Q: The target is the plasmid stabilization system protein ParE from Parabacteroides: MNNGYNIEWSDQATLDFEEIVQFLFNIWGETIVRKFVRSVDNELIRISTFPYAFPASSLKTGIRRCVLSKFNTIYYQVKDQTIYIVTIHDNRSNPELLKKKL

The starting binder is a nanobody, numbered sequentially rather than by an antibody scheme: QVQLVESGGGLVQPGGSLRLSCAASRSLSSFSYAGWYRQAPGKERESVASHVGLSFISYADSVKGRFTISRDNAKNTVYLQMNSLKPEDTAVYYCTTINMLSRRDSWGQGTQVTVSS

Backbone model:
Amino acid sequence: MNNGYNIEWSDQATLDFEEIVQFLFNIWGETIVRKFVRSVDNELIRISTFPYAFPASSLKTGIRRCVLSKFNTIYYQVKDQTIYIVTIHDNRSNPELLKKKL
Amino acid sequence: QVQLVESGGGLVQPGGSLRLSCAASRSLSSFSYAGWYRQAPGKERESVASHVGLSFISYADSVKGRFTISRDNAKNTVYLQMNSLKPEDTAVYYCTTINMLSRRDSWGQGTQVTVSS
């Protein structure tokens, strides 16, 4: 249930999503891509329902994180009635890259 | 629940064209995935075209260069333009979507495409 929160995607998060989709499609194919899309949609529903229930990130004030899987974490902000998706980060990548995206 | 209704199928000669439409009962603006599958008699359902996120599009090798998937979010409709049709394209074509408001993948009832001389 969406409690009136809108979801907006940053340019970075859009690029991240498309990069992950491209990778998954090339390696694992359509079935895995559909599973990934479903998991993102499910977690966005949870974020929009309970926007403050997920941990704050220590890397930047106002940023919260939602672990999507052991490979990816969604970083977002709550601005008024909008949930702003900042990045979908690869948990195995260099932590300094994450700091630059936030 | 999102309901999907396909239309635009029919009988066409080899080399002809058809445009399939898939009308969605809810807004497409939050769709993360839309796709077309087909199933010929005695065969397994196979992916034909996929549109993921804003710009990722993929096609089965057998239709690449001949088929084009597109979306019109204002009309809540997904399209499949099929050109240079061949007898092997004969199948029931299904539309499928994933969006935030659906707890399951949504599938249409299908539309028959028959390519025969």
């Amino acid at each position: 249930m969406n409690n009136g929160y809108n979801i907006e995607w940053s340019d970075q998060a859009t690029l991240d999503f498309e990069e992950i989709v491209q990778f998954l499609f090339n390696i694992w194919g359509e079935t895995i891509v559909r599973k990934f899309v479903r998991s993102v949609d499910n977690e966005l529903i949870r974020i929009s329902t309970f926007p403050y229930a997920f941990p704050a990130s220590s890397l930047k004030t106002g940023i919260r994180r939602c672990v999507l899987s052991k490979f990816n974490t969604i970083y977002y902000q709550v601005k008024d009635q909008t949930i702003y998706i900042v990045t979908i980060h690869d948990n195995r990548s260099n932590p300094e890259l994450l700091k630059k995206k936030l | 629940q999102v309901q999907l209704v396909e239309s635009g199928g029919g009988l066409v000669q080899p080399g002809g064209s058809l445009r399939l439409s898939c009308a969605a009962s809810r807004s497409l603006s939050s769709f993360s995935y839309a796709g077309w599958y087909r199933q010929a008699p005695g065969k397994e359902r196979e992916s034909v075209a996929s549109h993921v996120g804003l710009s990722f599009i993929s096609y089965a090798d057998s239709v690449k260069g001949r088929f084009t998937i597109s979306r019109d979010n204002a009309k809540n409709t997904v399209y499949l333009q099929m050109n240079s049709l061949k007898p092997e394209d004969t199948a029931v074509y299904y539309c499928t979507t994933i969006n935030m408001l659906s707890r399951r993948d949504s599938w249409g009832q299908g539309t028959q495409v028959t390519v025969s001389s």

Where do they meet?

A: On a mostly helical face of ParE, where hydrophobic Phe17, Val21, Phe25 and Val37 lie among charged Glu18, Glu30, Arg34 and Arg38. All structures and outcomes here are computed predictions, not measurements.

Q: What happens to the nanobody with arginine in place of Tyr33 and alanine in place of Leu54?

A: This mutant is predicted to diminish binding. In CDR1, Tyr33 hydrogen-bonds to target Glu30, while Leu54 in CDR2 rests against target Thr14. The mutant has no reliable pose, so its contacts are unknown, and the starting sequence remains the working design.

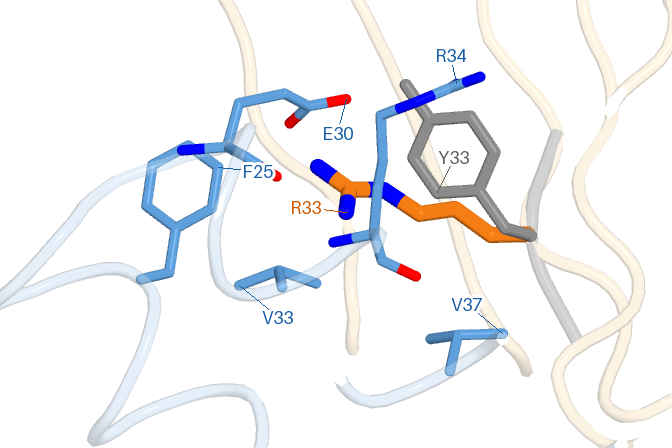
Arginine (orange) in place of Tyr33 (gray), overlaid on the earlier pose near target Glu30 and Arg34 (blue). Throughout, dashed lines are the polar contacts of just the one model drawn; a bond that most other predictions lack is treated as absent in the text.

Q: And histidine in place of Phe56, with tyrosine in place of Ile98?

A: A large predicted loss. Phe56 in CDR2 covers target Val21, Gln22 and Phe25, and Ile98 in CDR3 meets target Arg34, Val37 and Arg38. Either patch might be disrupted, but the mutant cannot be placed with confidence.

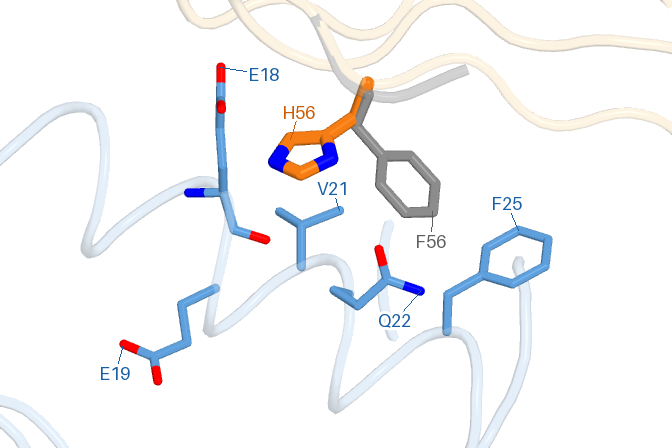
Histidine in place of Phe56, overlaid on the earlier pose near target Val21, Gln22 and Phe25.

Q: What about isoleucine in place of Phe31 and glycine in place of Ser58?

A: They are predicted to boost binding, and both enter the working design. Position 31 in CDR1 has no consistent contact before or after, and Gly58 in CDR2 only grazes target Phe25, which serine lay against. Elsewhere, binder Ser47, Thr96 and Leu101 gain packing against target Glu30, Arg34 and Ile7 respectively, while binder Ser50 loses its hydrogen bond to that glutamate. The benefit may be indirect.

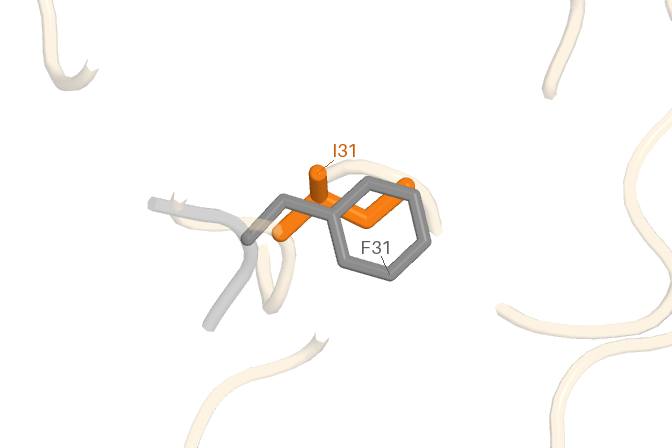
Isoleucine in place of Phe31, with no target residue near enough to draw.

Q: Leucine in place of Asn99 and tryptophan in place of Arg103?

A: Predicted binding is essentially unchanged, so neither is kept. Within CDR3, position 99 still just brushes target Asp41. Tryptophan leans on target Ile45 as arginine did and gains a backbone hydrogen bond to target Arg38, but binder Ser102 loses one, perhaps an even trade.

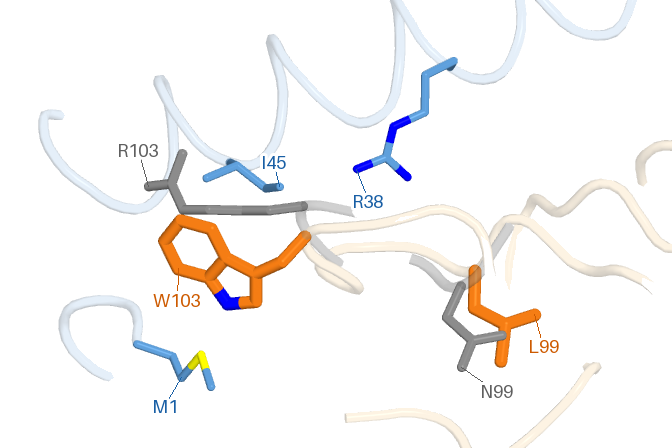
Tryptophan in place of Arg103 and leucine in place of Asn99, with target Arg38 and Ile45.

Q: How about glycine in place of Leu101 and glutamate in place of Asp105?

A: A predicted gain, and both CDR3 replacements are carried forward. Gly101 gives up packing against target Ile7, Leu44 and Ile45 but keeps the backbone hydrogen bond to target Asp41. The longer Glu105 preserves salt bridges to target Arg34 and Arg38 and also lies against the former. Binder Ile31 now reaches target Trp9, Thr14 and Phe17, while binder Tyr37 leaves target Glu30. Neither replacement can be credited alone.

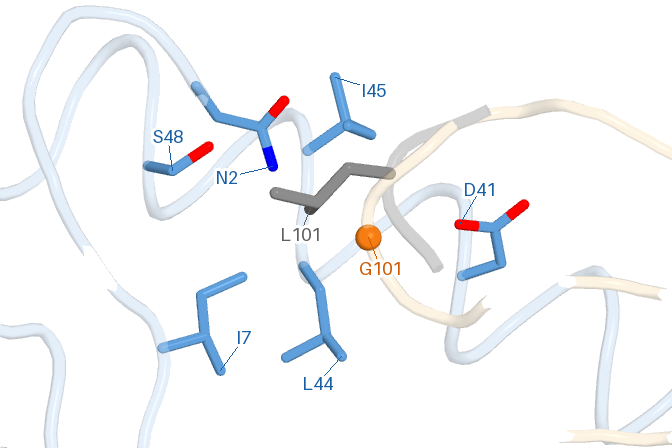
Glycine in place of Leu101, near target Ile7, Asp41, Leu44 and Ile45.

Q: Asparagine in place of Tyr33, with aspartate in place of Thr96?

A: Binding is predicted to diminish sharply. Tyr33 hydrogen-bonds to target Glu30 and Arg34 and covers target Val37, while Thr96 in CDR3 also bonds to that arginine. No dependable pose emerges; asparagine may be too small to replace the ring's packing.

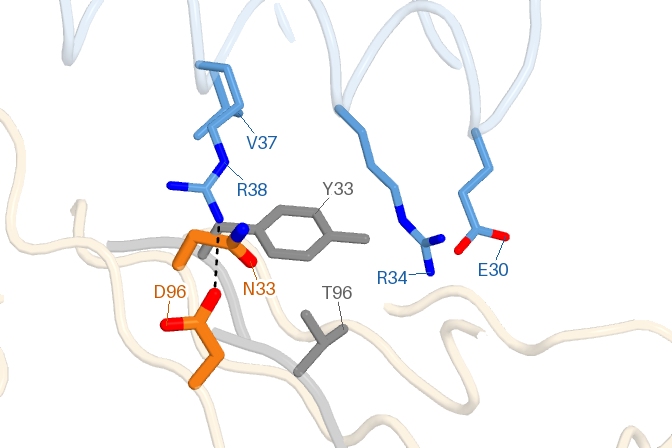
Asparagine in place of Tyr33 and aspartate in place of Thr96, near target Glu30 and Arg34.

Q: What comes of glutamine in place of Val52 and isoleucine in place of Ser102?

A: Little predicted change, so the working design stands. In CDR2, glutamine meets target Phe17 and Val21 as valine did, suggesting some tolerance there. Ile102 in CDR3 loses serine's backbone hydrogen bond to target Asp41, with no evident net cost.

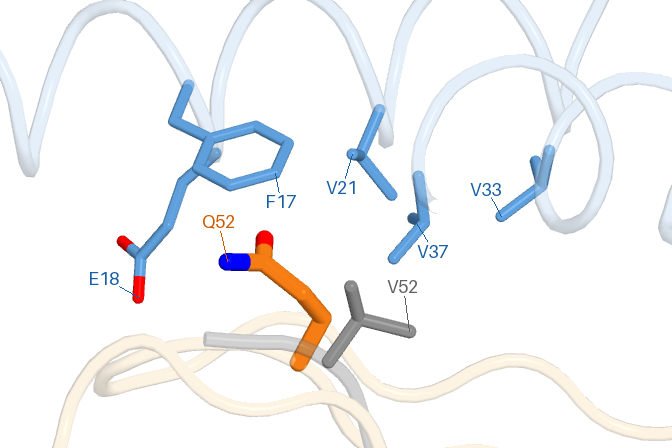
Glutamine in place of Val52, beside target Phe17 and Val21.

Q: And tryptophan in place of both Phe56 and Thr96?

A: The predicted loss is large. Phe56 already fits against target Val21, Gln22 and Phe25, and the small Thr96 hydrogen-bonds to target Arg34. Bulky indole rings may crowd these spots, though there is no trustworthy pose to confirm it.

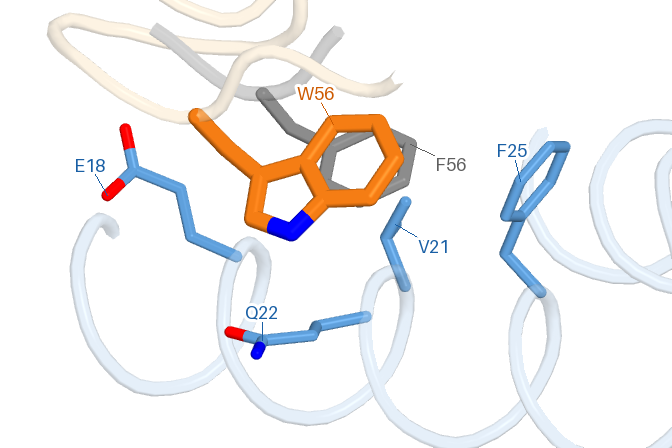
Tryptophan in place of Phe56, beside target Val21, Gln22 and Phe25.

Q: Phenylalanine in place of Met100 and asparagine in place of Gly101?

A: This CDR3 mutant is predicted to diminish binding greatly. Phenylalanine keeps methionine's contacts with target Phe17, Val37, Val40, Asp41 and Leu44, and adds target Trp9. However, binder positions 101 to 103 all lose their backbone hydrogen bonds to target Asp41. Extra packing apparently cannot make up for that.

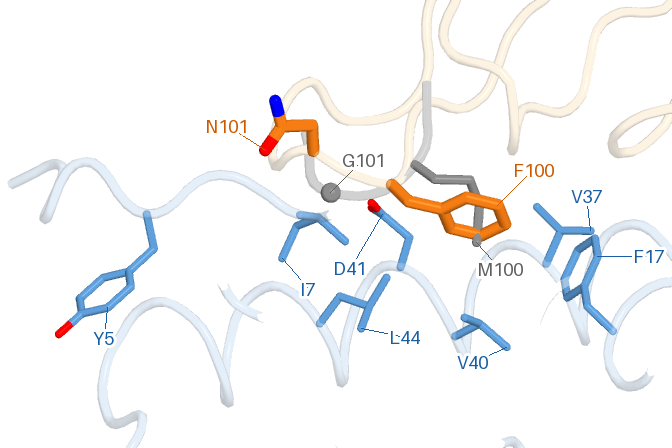
Phenylalanine in place of Met100 and asparagine in place of Gly101, near target Phe17 and Asp41.

Q: What about glutamine in place of Tyr33 and threonine in place of Phe56?

A: A steep predicted loss, with no reliable pose. The mutant removes one ring from target Glu30, Arg34 and Val37 and another from target Val21, Gln22 and Phe25. Smaller polar side chains probably cover these surfaces poorly.

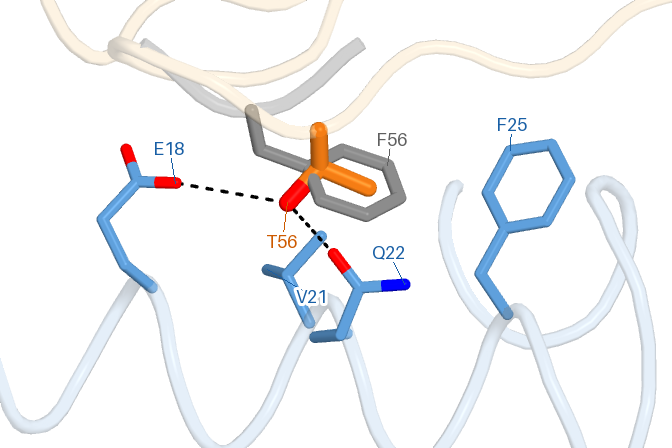
Threonine in place of Phe56, near target Val21, Gln22 and Phe25.

Q: Leucine in place of Met100, with glycine in place of Arg103?

A: The pair is predicted to boost binding and joins the working design. Leucine occupies methionine's largely hydrophobic patch, gaining target Trp9 and giving up target Leu44. Gly103 sheds arginine's contacts with target Asn42 and Ile45 but retains the backbone hydrogen bond to target Asp41. Branched packing and a more flexible loop may both help, but their effects are not separated.

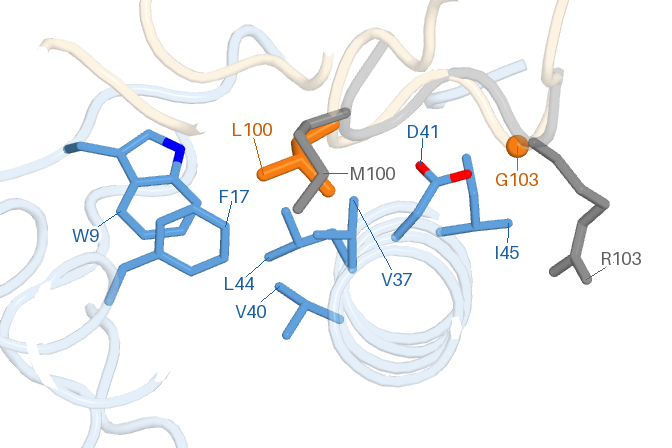
Leucine in place of Met100 and glycine in place of Arg103, with target Trp9, Phe17 and Asp41.

Q: And tyrosine in place of both Leu100 and Glu105?

A: Predicted binding diminishes severely, and the mutant's placement is uncertain. Neutral tyrosine cannot reproduce the salt bridges from Glu105 to target Arg34 and Arg38, and its hydroxyl may suit leucine's spot by target Trp9 and Phe17 poorly.

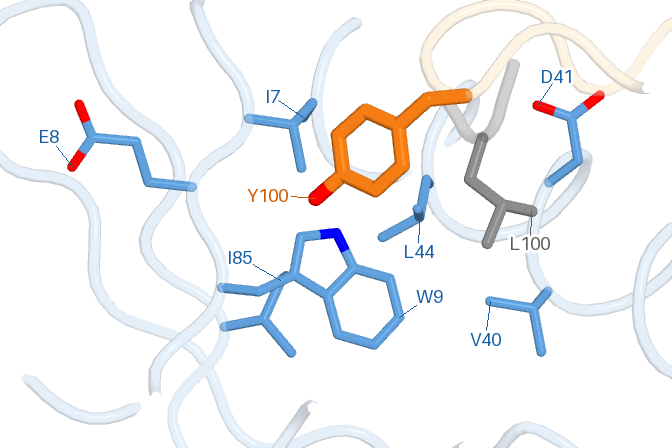
Tyrosine in place of Leu100, overlaid on the earlier pose near target Trp9, Val40 and Asp41.

Q: How does asparagine in place of Gly101 fare with valine in place of Gly103?

A: They bring a large predicted loss. Both glycines hydrogen-bond to target Asp41 through the backbone; their replacements hold no steady contact, and binder Ser102 loses its bond too. Glycine plausibly lets this loop curl around the carboxylate.

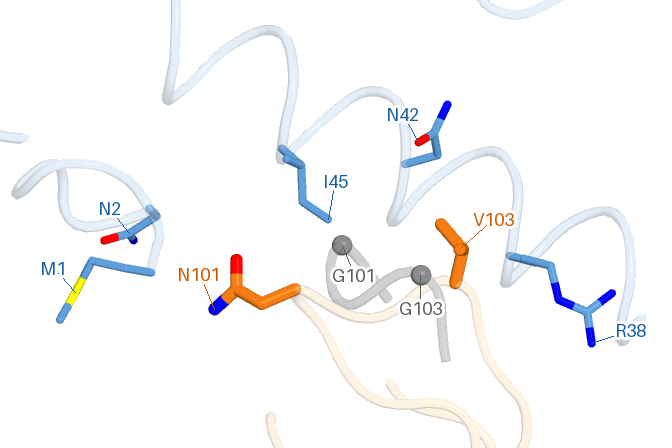
Asparagine in place of Gly101 and valine in place of Gly103, with the old binder overlaid on the new pose near target Arg38, Asn42 and Ile45.

Q: Tryptophan in place of Tyr33 and arginine in place of Tyr59?

A: These are predicted to diminish binding markedly. Tryptophan adds packing against target Val33 but lacks tyrosine's hydrogen bond to target Glu30, and binder Thr96 loses its bond to target Arg34, although framework residues form new ones to both. In CDR2, Arg59 loses a faint contact with target Phe25. The missing hydroxyl at binder position 33 may matter, but it is not isolated.

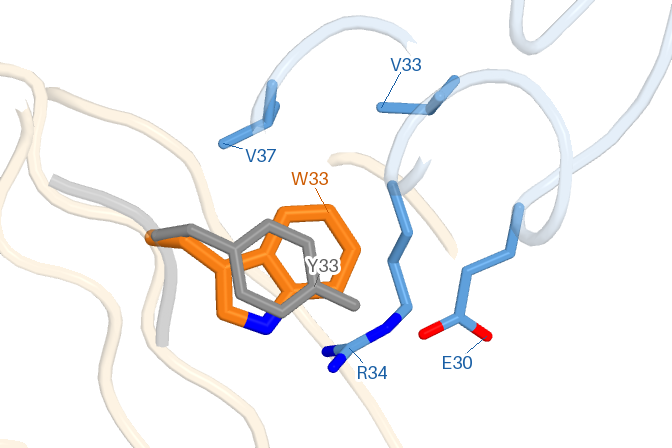
Tryptophan in place of Tyr33, beside target Glu30, Val33, Arg34 and Val37.

Q: What of tyrosine in place of Phe56 and glycine in place of Ser102?

A: A heavy predicted loss, which the contacts do not explain. Tyrosine still covers target Val21, Gln22 and Phe25, and glycine keeps the backbone hydrogen bond to target Asp41.

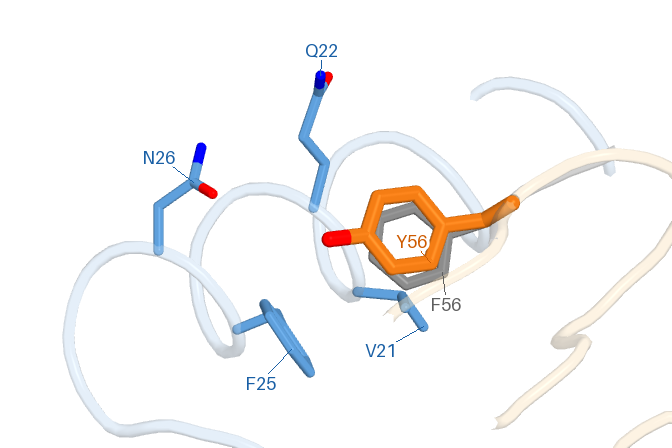
Tyrosine in place of Phe56, near target Val21, Gln22 and Phe25.

Q: Leucine in place of Val52, with valine in place of Glu105?

A: Binding is predicted to diminish strongly, and no convincing pose forms. Valine cannot make glutamate's salt bridges to target Arg34 and Arg38. That seems the likelier cause, since binder position 52 accommodated glutamine against target Phe17 and Val21, though leucine may contribute.

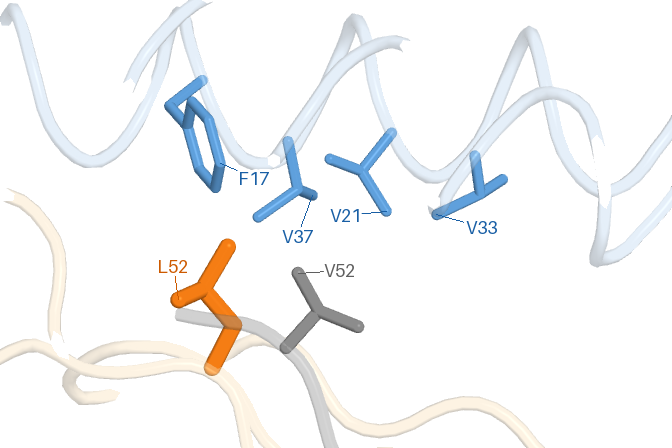
Leucine in place of Val52, beside target Phe17 and Val21.

Q: Which design comes out best overall?

A: The one carrying Ile31, Gly58, Leu100, Gly101, Gly103 and Glu105, a large predicted gain over the start with a confidently modelled interface: QVQLVESGGGLVQPGGSLRLSCAASRSLSSISYAGWYRQAPGKERESVASHVGLSFIGYADSVKGRFTISRDNAKNTVYLQMNSLKPEDTAVYYCTTINLGSGRESWGQGTQVTVSS

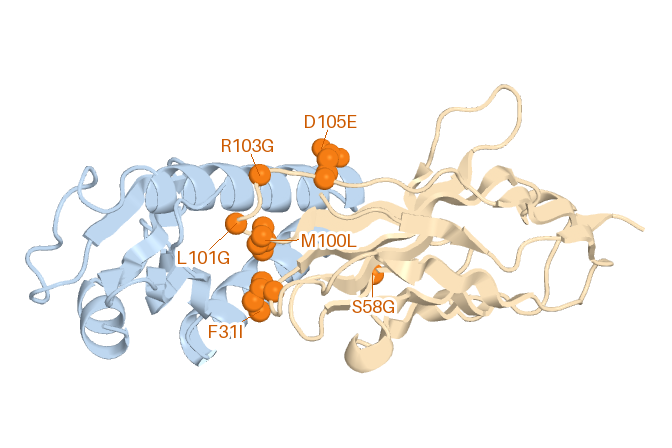
The final complex, with the target pale blue, the binder pale orange and side chains that differ from the start as orange spheres.

Q: So what does this target want from a binder?

A: The predictions favor aliphatic side chains on its hydrophobic surface: binder Ile31 and Leu100 against target Trp9 and Phe17, supported by binder Val52 and Ile98. They favor tyrosine at binder position 33, bonding to target Glu30, and phenylalanine at 56, over target Val21 and Phe25.

The target's charges call for polar partners: binder Ser55 for Glu18, binder Thr96 for Arg34, an acidic residue at binder position 105 for Arg34 and Arg38, and the backbone of the binder's Gly101, Ser102 and Gly103 for Asp41.

Because the replacements come in pairs, individual blame is uncertain. Still, the predictions argue against swapping the binder's rings at 33 and 56, even for other aromatics, removing the charge at 105, or putting asparagine at 101.